The target is a DUF2147 domain-containing protein from Rudanella, possibly a single domain of it: MKLLFSLLLLGFLHGPPAHAQANAPADALLGRWYVPSRQSTIEFFKKGNRYFARISDLGGGWEKNYAHTKGKILLTNLQFTGDEWAGGEVIHPASGMRFDAALTLKNPNTIRAIAYKGARFLHREFIMVRQAPPSESLTGK

The starting design is a helical minibinder of 70 residues: MESREEKERKYEEWKKALRKRFNKHFAKFPDYEKKLEKAEKILRERIEKEFSDVSPEDLIGYVMARVLFQ

The predicted pose of the binder on its target:
Amino acid sequence: MKLLFSLLLLGFLHGPPAHAQANAPADALLGRWYVPSRQSTIEFFKKGNRYFARISDLGGGWEKNYAHTKGKILLTNLQFTGDEWAGGEVIHPASGMRFDAALTLKNPNTIRAIAYKGARFLHREFIMVRQAPPSESLTGK
Amino acid sequence: MESREEKERKYEEWKKALRKRFNKHFAKFPDYEKKLEKAEKILRERIEKEFSDVSPEDLIGYVMARVLFQ
Repeated sequence: MKLLFSLLLLGFLHGPPAHAQANAPADALLGRWYVPSRQSTIEFFKKGNRYFARISDLGGGWEKNYAHTKGKILLTNLQFTGDEWAGGEVIHPASGMRFDAALTLKNPNTIRAIAYKGARFLHREFIMVRQAPPSESLTGK
Repeated sequence: MESREEKERKYEEWKKALRKRFNKHFAKFPDYEKKLEKAEKILRERIEKEFSDVSPEDLIGYVMARVLFQ
């Protein structure tokens, strides 16, 4: 009996499959993420138990008309509920217009984010991809 | 399911609300008229697709998110 229990514990300690770790902790959101549809980079940070994002780099349609929005808060007051970050807002950086926001991890490096107002099934969807630290960027590569 | 007449009345009524909100927030937005035209097209499309239980505020909010974050 003791040997069988010990073998089960060793199997558990061998770094169980992702199914036991499918739910990322609240801090899995933190860091830099690339938004392919906007060709932009955002940075998540926290204050207490709430999560925020600022625009760190702009690309695509933002460079020409919205360069002044770099550094502005994009997402505010998100709270981790065990399955998602929600209860906060996304703020359109040029107009200041606010929408409800919810984020889920599809995998450790991919976020599905939605912006909506009222009815959640009516939403604009974004994919965000975890970005490596900036020291890997080589200009011109 | 709403009749064609009711959908047309809803579209005209909600288009006025959309334009009011668009003007309030985007008077200096680049491509204002092009973005408004797209927003109105999306509004009509969604009314045609049976959002009968959705409030005008919810649908207009969705349309605004579509246009703003494209």

This design has no dependable modelled position on the target. All structures and binding changes here are computed, and none was measured in a lab. Each mutant is built on the working design, the best so far, and compared with it. Substitutions are always in the binder.

Problem: Neither H25 in helix 1 nor R66 in helix 3 has reliable contacts. Would swapping the starting design for H25Y+R66Q improve predicted binding?

Solution: Yes, a predicted improvement, and this becomes the working design. The binder settles into place, with Y25 against target S95 and M97 and Q66 hydrogen-bonded to the backbone of target H123. Either substitution, or both, could be responsible.

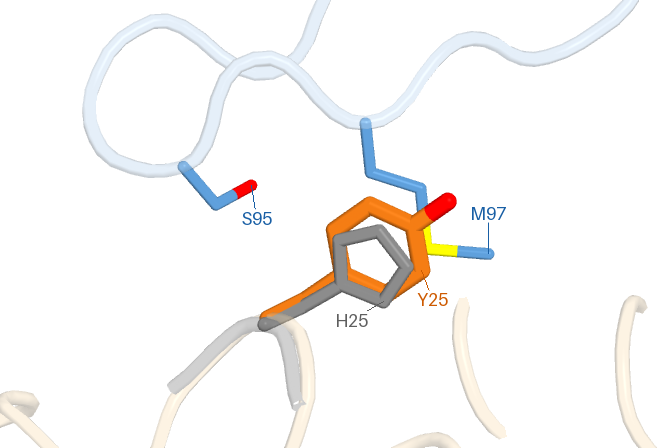
H25Y beside target S95 and M97, with the old side chain gray, the new one orange and target residues blue. Throughout, dashed lines are the polar contacts of just the one model drawn; the text follows the consensus of the predictions, so the two can differ.

Problem: Y25 rests on target S95 and M97. F69, in helix 3, lies against target V90, H92, F99 and F126, and its backbone hydrogen-bonds to target R124. Is Y25H+F69M worth pursuing?

Solution: No, it is predicted to bind worse. The binder's placement becomes uncertain again. Both changes plausibly weaken hydrophobic packing, but their effects cannot be separated.

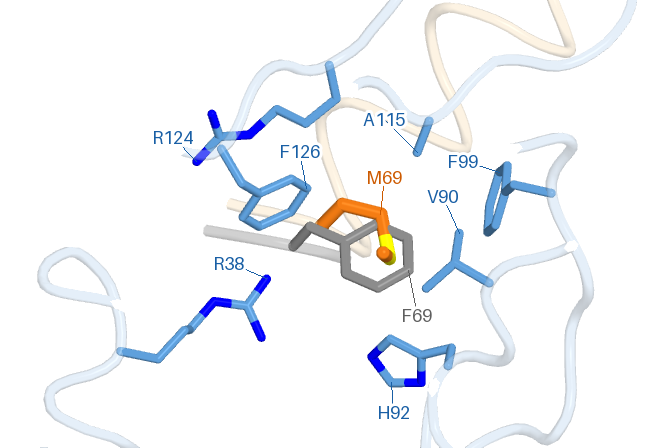
F69M with target R38, V90, H92, F99, R124 and F126.

Problem: A65, in helix 3, touches target F99, and the backbone of the terminal Q70 hydrogen-bonds to target R38. Estimate whether A65D+Q70I improves, impairs or maintains binding.

Solution: It likely impairs binding severely, and no reliable binding position remains. Burying a charged aspartate against phenylalanine would be costly, though Q70I may contribute.

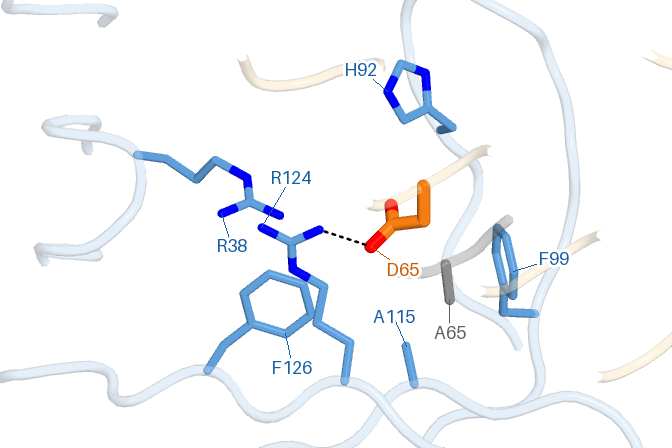
A65D with target F99, A115, R124 and their neighbors.

Problem: Y11 and E50 make no lasting target contact. D58, in helix 3, meets target G118 and A119 and hydrogen-bonds to the latter's backbone. Would Y11F+E50G+D58E improve on the working design?

Solution: Yes, a predicted improvement, and all three are kept. F11 and G50 stay off the interface, while E58 retains the hydrogen bond and the packing on G118. These contacts do not explain the gain.

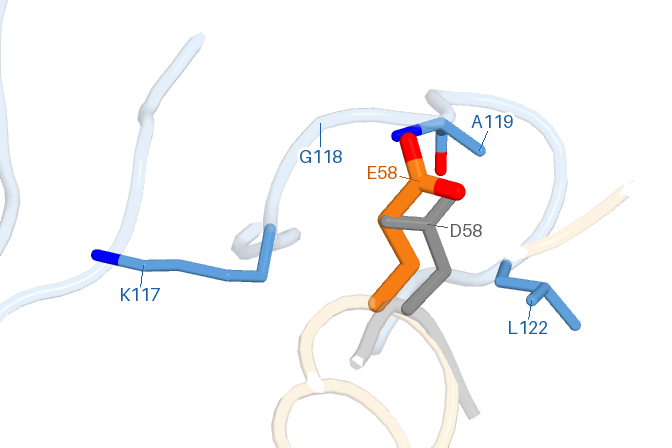
D58E with target K117, G118, A119 and L122.

Problem: F26, in the loop after helix 1, only grazes target H92, and I42, in helix 2, has no consistent target contact. Is F26M+I42L worth pursuing?

Solution: Yes, it is predicted to bind better, and both carry forward. M26 brushes target S95, and L42 stays clear. The benefit may come from packing within the binder, since the interface shows no evident cause.

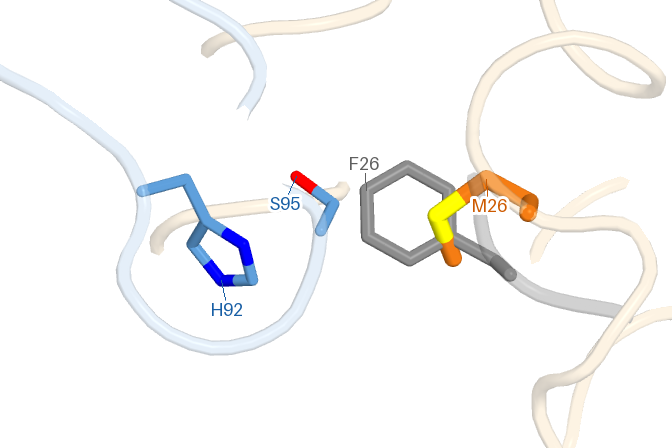
F26M with target H92 and S95.

Problem: F69 nestles among target V90, H92, F99, R124 and F126, with backbone hydrogen bonds to target R38 and R124. Estimate how F69Y affects binding.

Solution: It likely impairs binding, so F69 stays. Tyrosine keeps the packing and adds a hydrogen bond to the H92 backbone, but loses the bond to R38. Accommodating a hydroxyl in this largely hydrophobic pocket may cost more than the new bond repays.

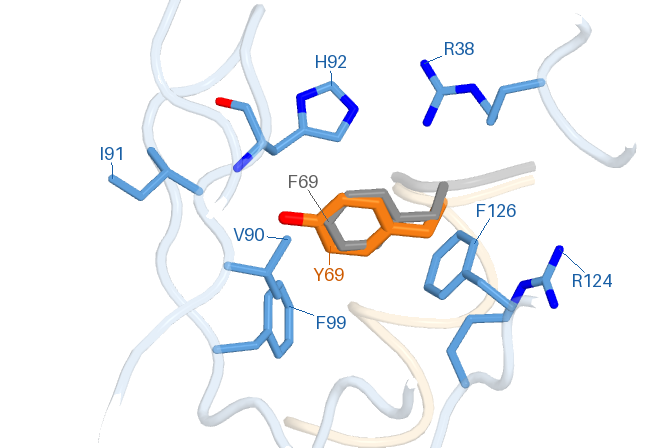
F69Y with target R38, V90, H92, F99, R124 and F126.

Problem: The methyl group of A65 reaches only target F99. Would swapping the working design for A65I improve predicted binding?

Solution: Yes, the predicted improvement is large, and I65 is adopted. It contacts target F99, A115, Y116 and R124, apparently filling space that alanine left empty. Binder Q66 shifts its hydrogen bonding from target H123 to R124. The gain comes despite binder E58 losing its bond to target A119 and binder D31 approaching the like-charged target E63.

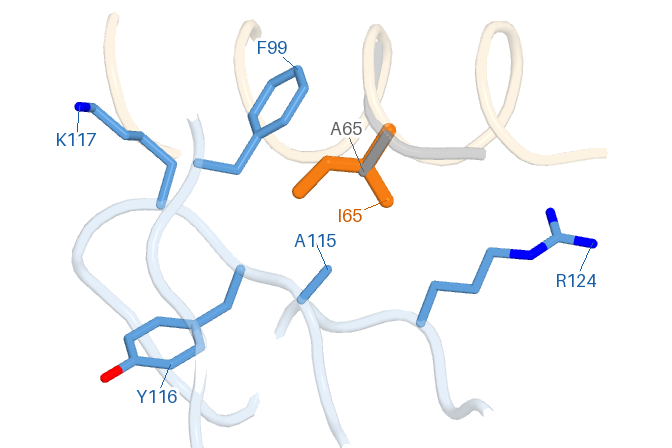
A65I with target F99, A115, Y116, K117 and R124.

Problem: I65 fits against target F99, A115, Y116 and R124. Is I65L worth pursuing?

Solution: Not for binding, which is predicted to be about the same, so I65 remains. Leucine trades target Y116 for H123 and keeps the other partners, while binder F51 loses touch with target L122. Hydrophobic bulk seems to matter more here than exact branching.

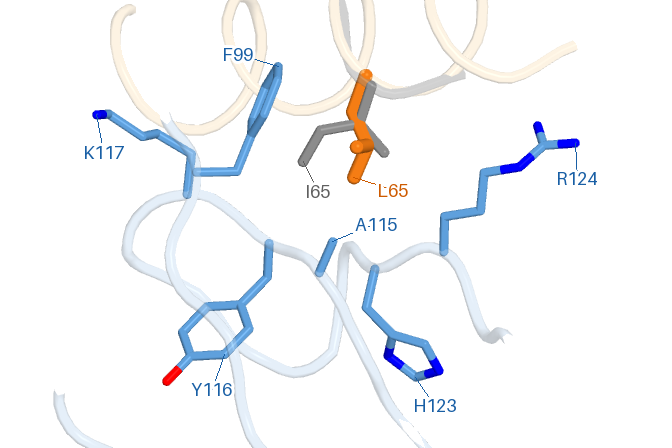
I65L with target F99, A115, Y116, H123 and R124.

Problem: M64, in helix 3, leans on target M97 and F99. Estimate whether M64Y improves, impairs or maintains binding.

Solution: It likely impairs binding, and M64 stays. Tyrosine reaches the same partners, but binder F29 comes away from target S95. A rigid ring may fit here less easily than flexible methionine.

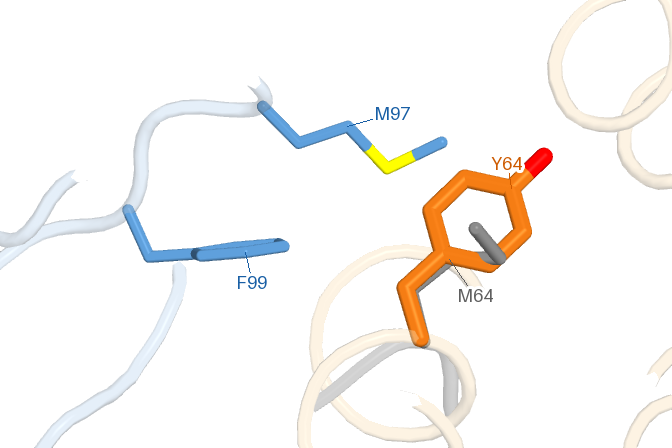
M64Y with target M97 and F99.

Problem: R21, in helix 1, lies against target M97. Would R21I improve on the working design?

Solution: Yes, a predicted improvement, and I21 is kept. It also packs on M97, whose nonpolar side chain probably prefers an uncharged neighbor. Elsewhere, binder F29 gains contact with target E63 and binder K35 forms a salt bridge to it, while Q66 loses its backbone bond to target R124.

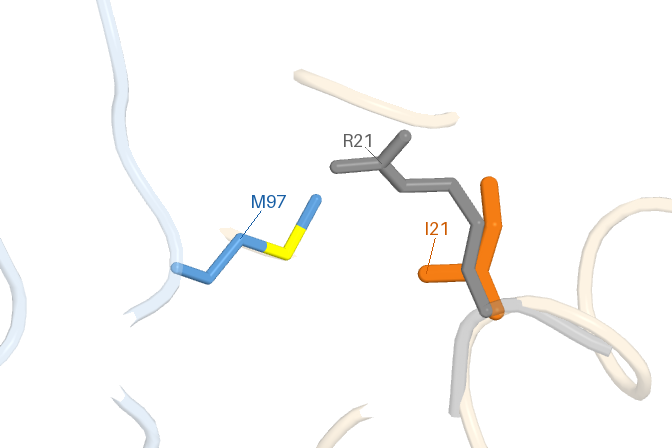
R21I with target M97.

Problem: Loop residue F29 contacts target E63, H92, A94 and S95. Y62, in helix 3, covers target L122 and H123, and the Q70 backbone bonds to target R38. Is F29N+Y62N+Q70M worth pursuing?

Solution: No, it is predicted to bind worse. N29 holds no steady contact, N62 packs on and hydrogen-bonds to L122 but leaves H123, and M70 merely skims target R38, W62 and R124. Losing two aromatic surfaces is a plausible cause, though no substitution is isolated.

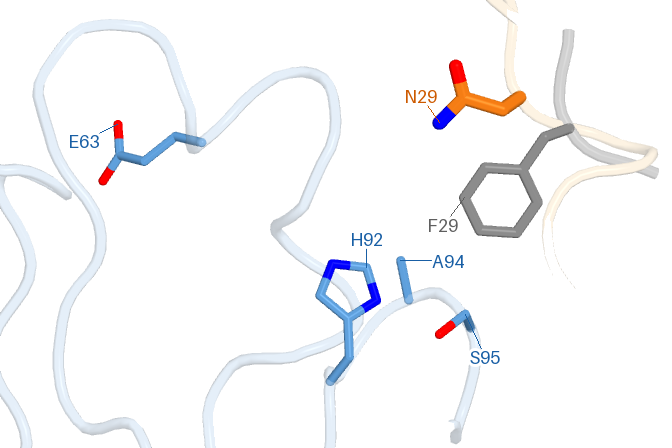
F29N with target E63, H92, A94 and S95.

Problem: K35, in helix 2, forms a salt bridge with target E63, and E58 rests on target G118 and A119. Estimate the effect of K35H+E58Y on binding.

Solution: It likely maintains binding, and the working design stands. Y58 keeps the same partners. H35 gives up the salt bridge and packs on target W62, as do binder M26 and F29. The new packing may offset what is lost.

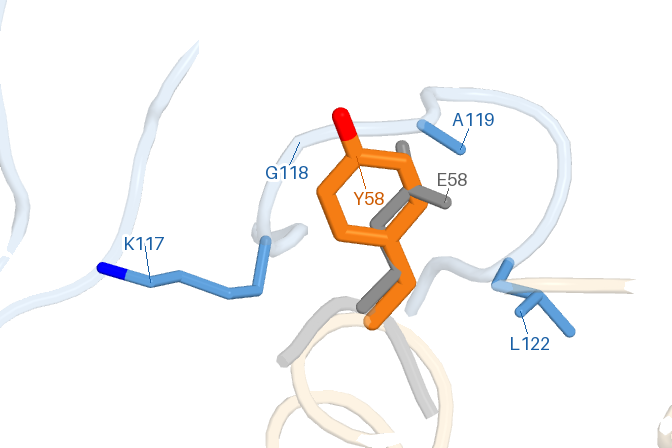
E58Y with target K117, G118, A119 and L122.

Problem: Y25 covers target S95, G96 and M97. I65 contacts target F99, A115, Y116 and R124, and F69 sits among target W62, H92, F99, R124 and F126. Would Y25V+I65V+F69I improve on the working design?

Solution: No, it is a large predicted setback, and the binder no longer docks reliably. All three replacements are hydrophobic but smaller, suggesting that nonpolar character needs enough volume behind it. Their individual costs are unknown.

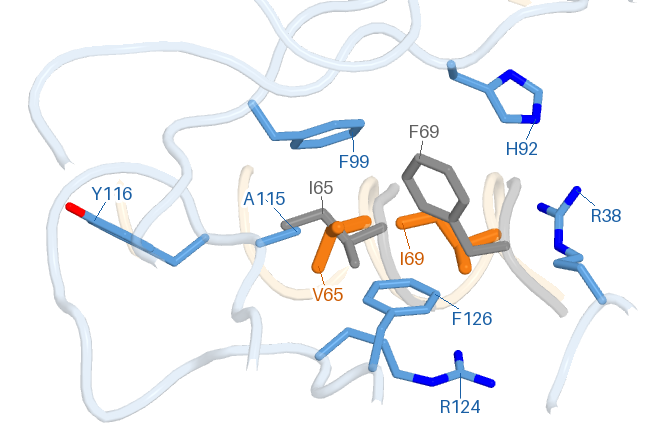
F69I and I65V with target H92, F99, A115, Y116, R124 and F126.

Problem: Q70 hydrogen-bonds to target R38 through its backbone. Is Q70D worth pursuing?

Solution: Not for binding, which is predicted to be essentially unchanged, so Q70 stays. Aspartate makes the same backbone bond, which probably explains why the side chain matters little.

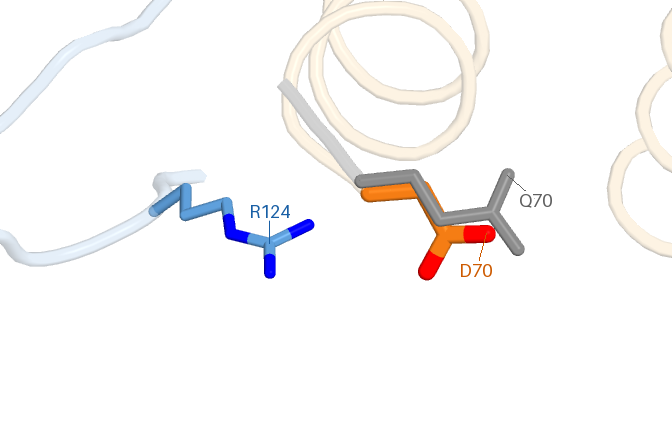
Q70D with target R124.

Problem: I65 packs against target F99, A115, Y116 and R124, and Q66 hydrogen-bonds to that same arginine. Estimate whether I65T+Q66M improves, impairs or maintains binding.

Solution: It likely impairs binding. T65 no longer reaches Y116, M66 hardly meets R124, and binder F29 and K35 lose their contacts with target E63. The smaller, more polar threonine and the missing hydrogen bond could each contribute.

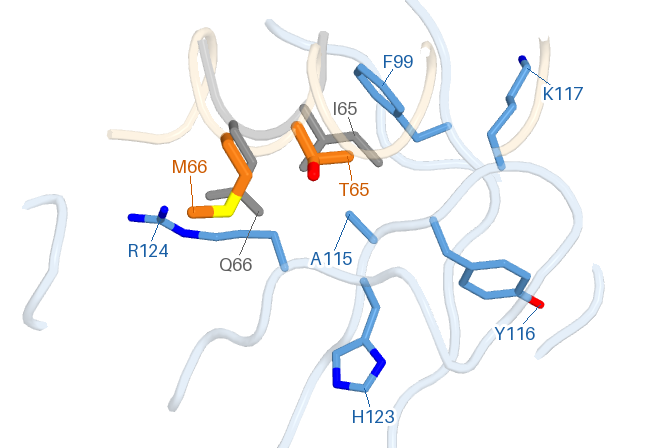
I65T and Q66M with target F99, A115, Y116, H123 and R124.

Problem: K35 pairs with the negative charge of target E63. Would swapping the working design for K35R improve predicted binding?

Solution: No, the prediction is a lateral change, and K35 remains. Arginine preserves the salt bridge, so either positive residue seems to serve. Binder Q66 and F69 each lose a contact with target R124, but D31 is no longer close to E63.

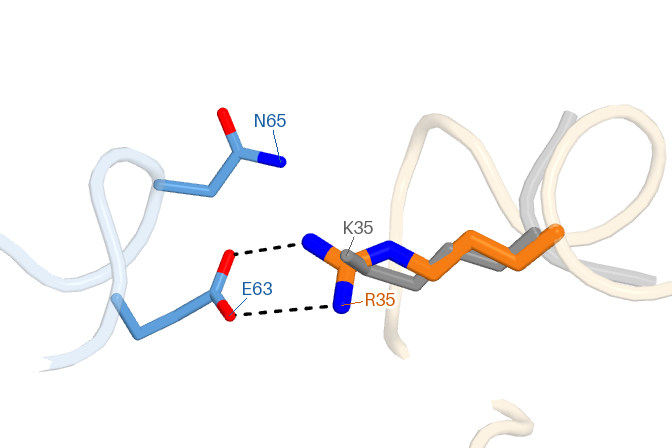
K35R with target E63 and N65.

Problem: Y25 spans target S95, G96 and M97. Is Y25I worth pursuing?

Solution: No, it is predicted to bind worse, so Y25 stays. Isoleucine reaches only M97, while binder F29 loses target E63 and H92 and the K35 salt bridge disappears. Tyrosine's broad ring probably covers this stretch better and helps seat the neighboring binder loop.

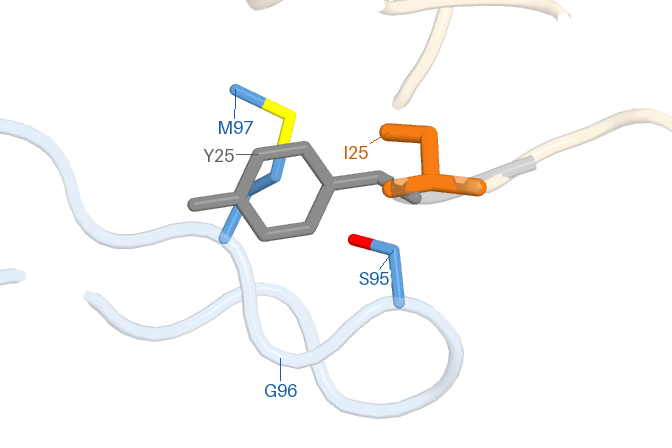
Y25I with target S95, G96 and M97.

The best design overall carries Y11F+R21I+H25Y+F26M+I42L+E50G+D58E+A65I+R66Q: MESREEKERKFEEWKKALRKIFNKYMAKFPDYEKKLEKAEKLLRERIEKGFSDVSPEELIGYVMIQVLFQ

It is predicted to bind far better than the start, with a confidently modelled interface.

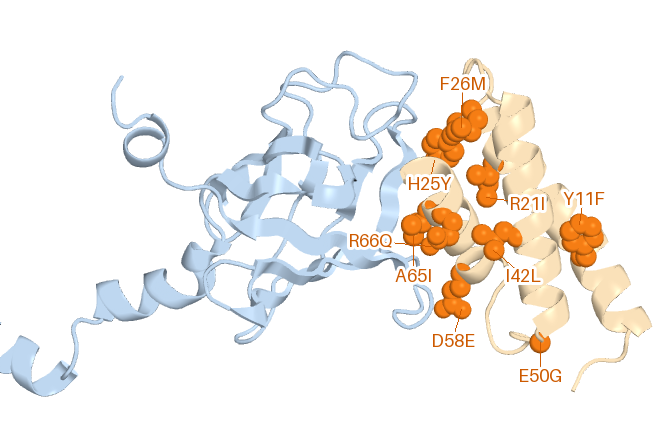
The final complex, with the target pale blue, the binder pale orange and side chains that differ from the start as orange spheres.

The predictions favor a hydrophobic face on binder helix 3, centered on target F99. Position 65 wants isoleucine or leucine to fill the space toward target A115 and R124. Position 69 prefers phenylalanine to tyrosine beside target H92 and F126, and position 64 prefers methionine to tyrosine, with binder L68 completing the patch. From helix 1, the predictions favor isoleucine at 21 against target M97 and tyrosine at 25 across target S95 to M97.

Around this core, binder F29 covers target H92, A94 and S95, Y62 covers target L122 and H123, and Q66 hydrogen-bonds to target R124. All three look worth keeping, although they were changed only alongside other residues. Positions 35, 58 and 70 appear more tolerant. The predictions argue against putting charged or polar groups in the hydrophobic core, shrinking its main side chains, or forcing in a larger ring where the existing residue already fits.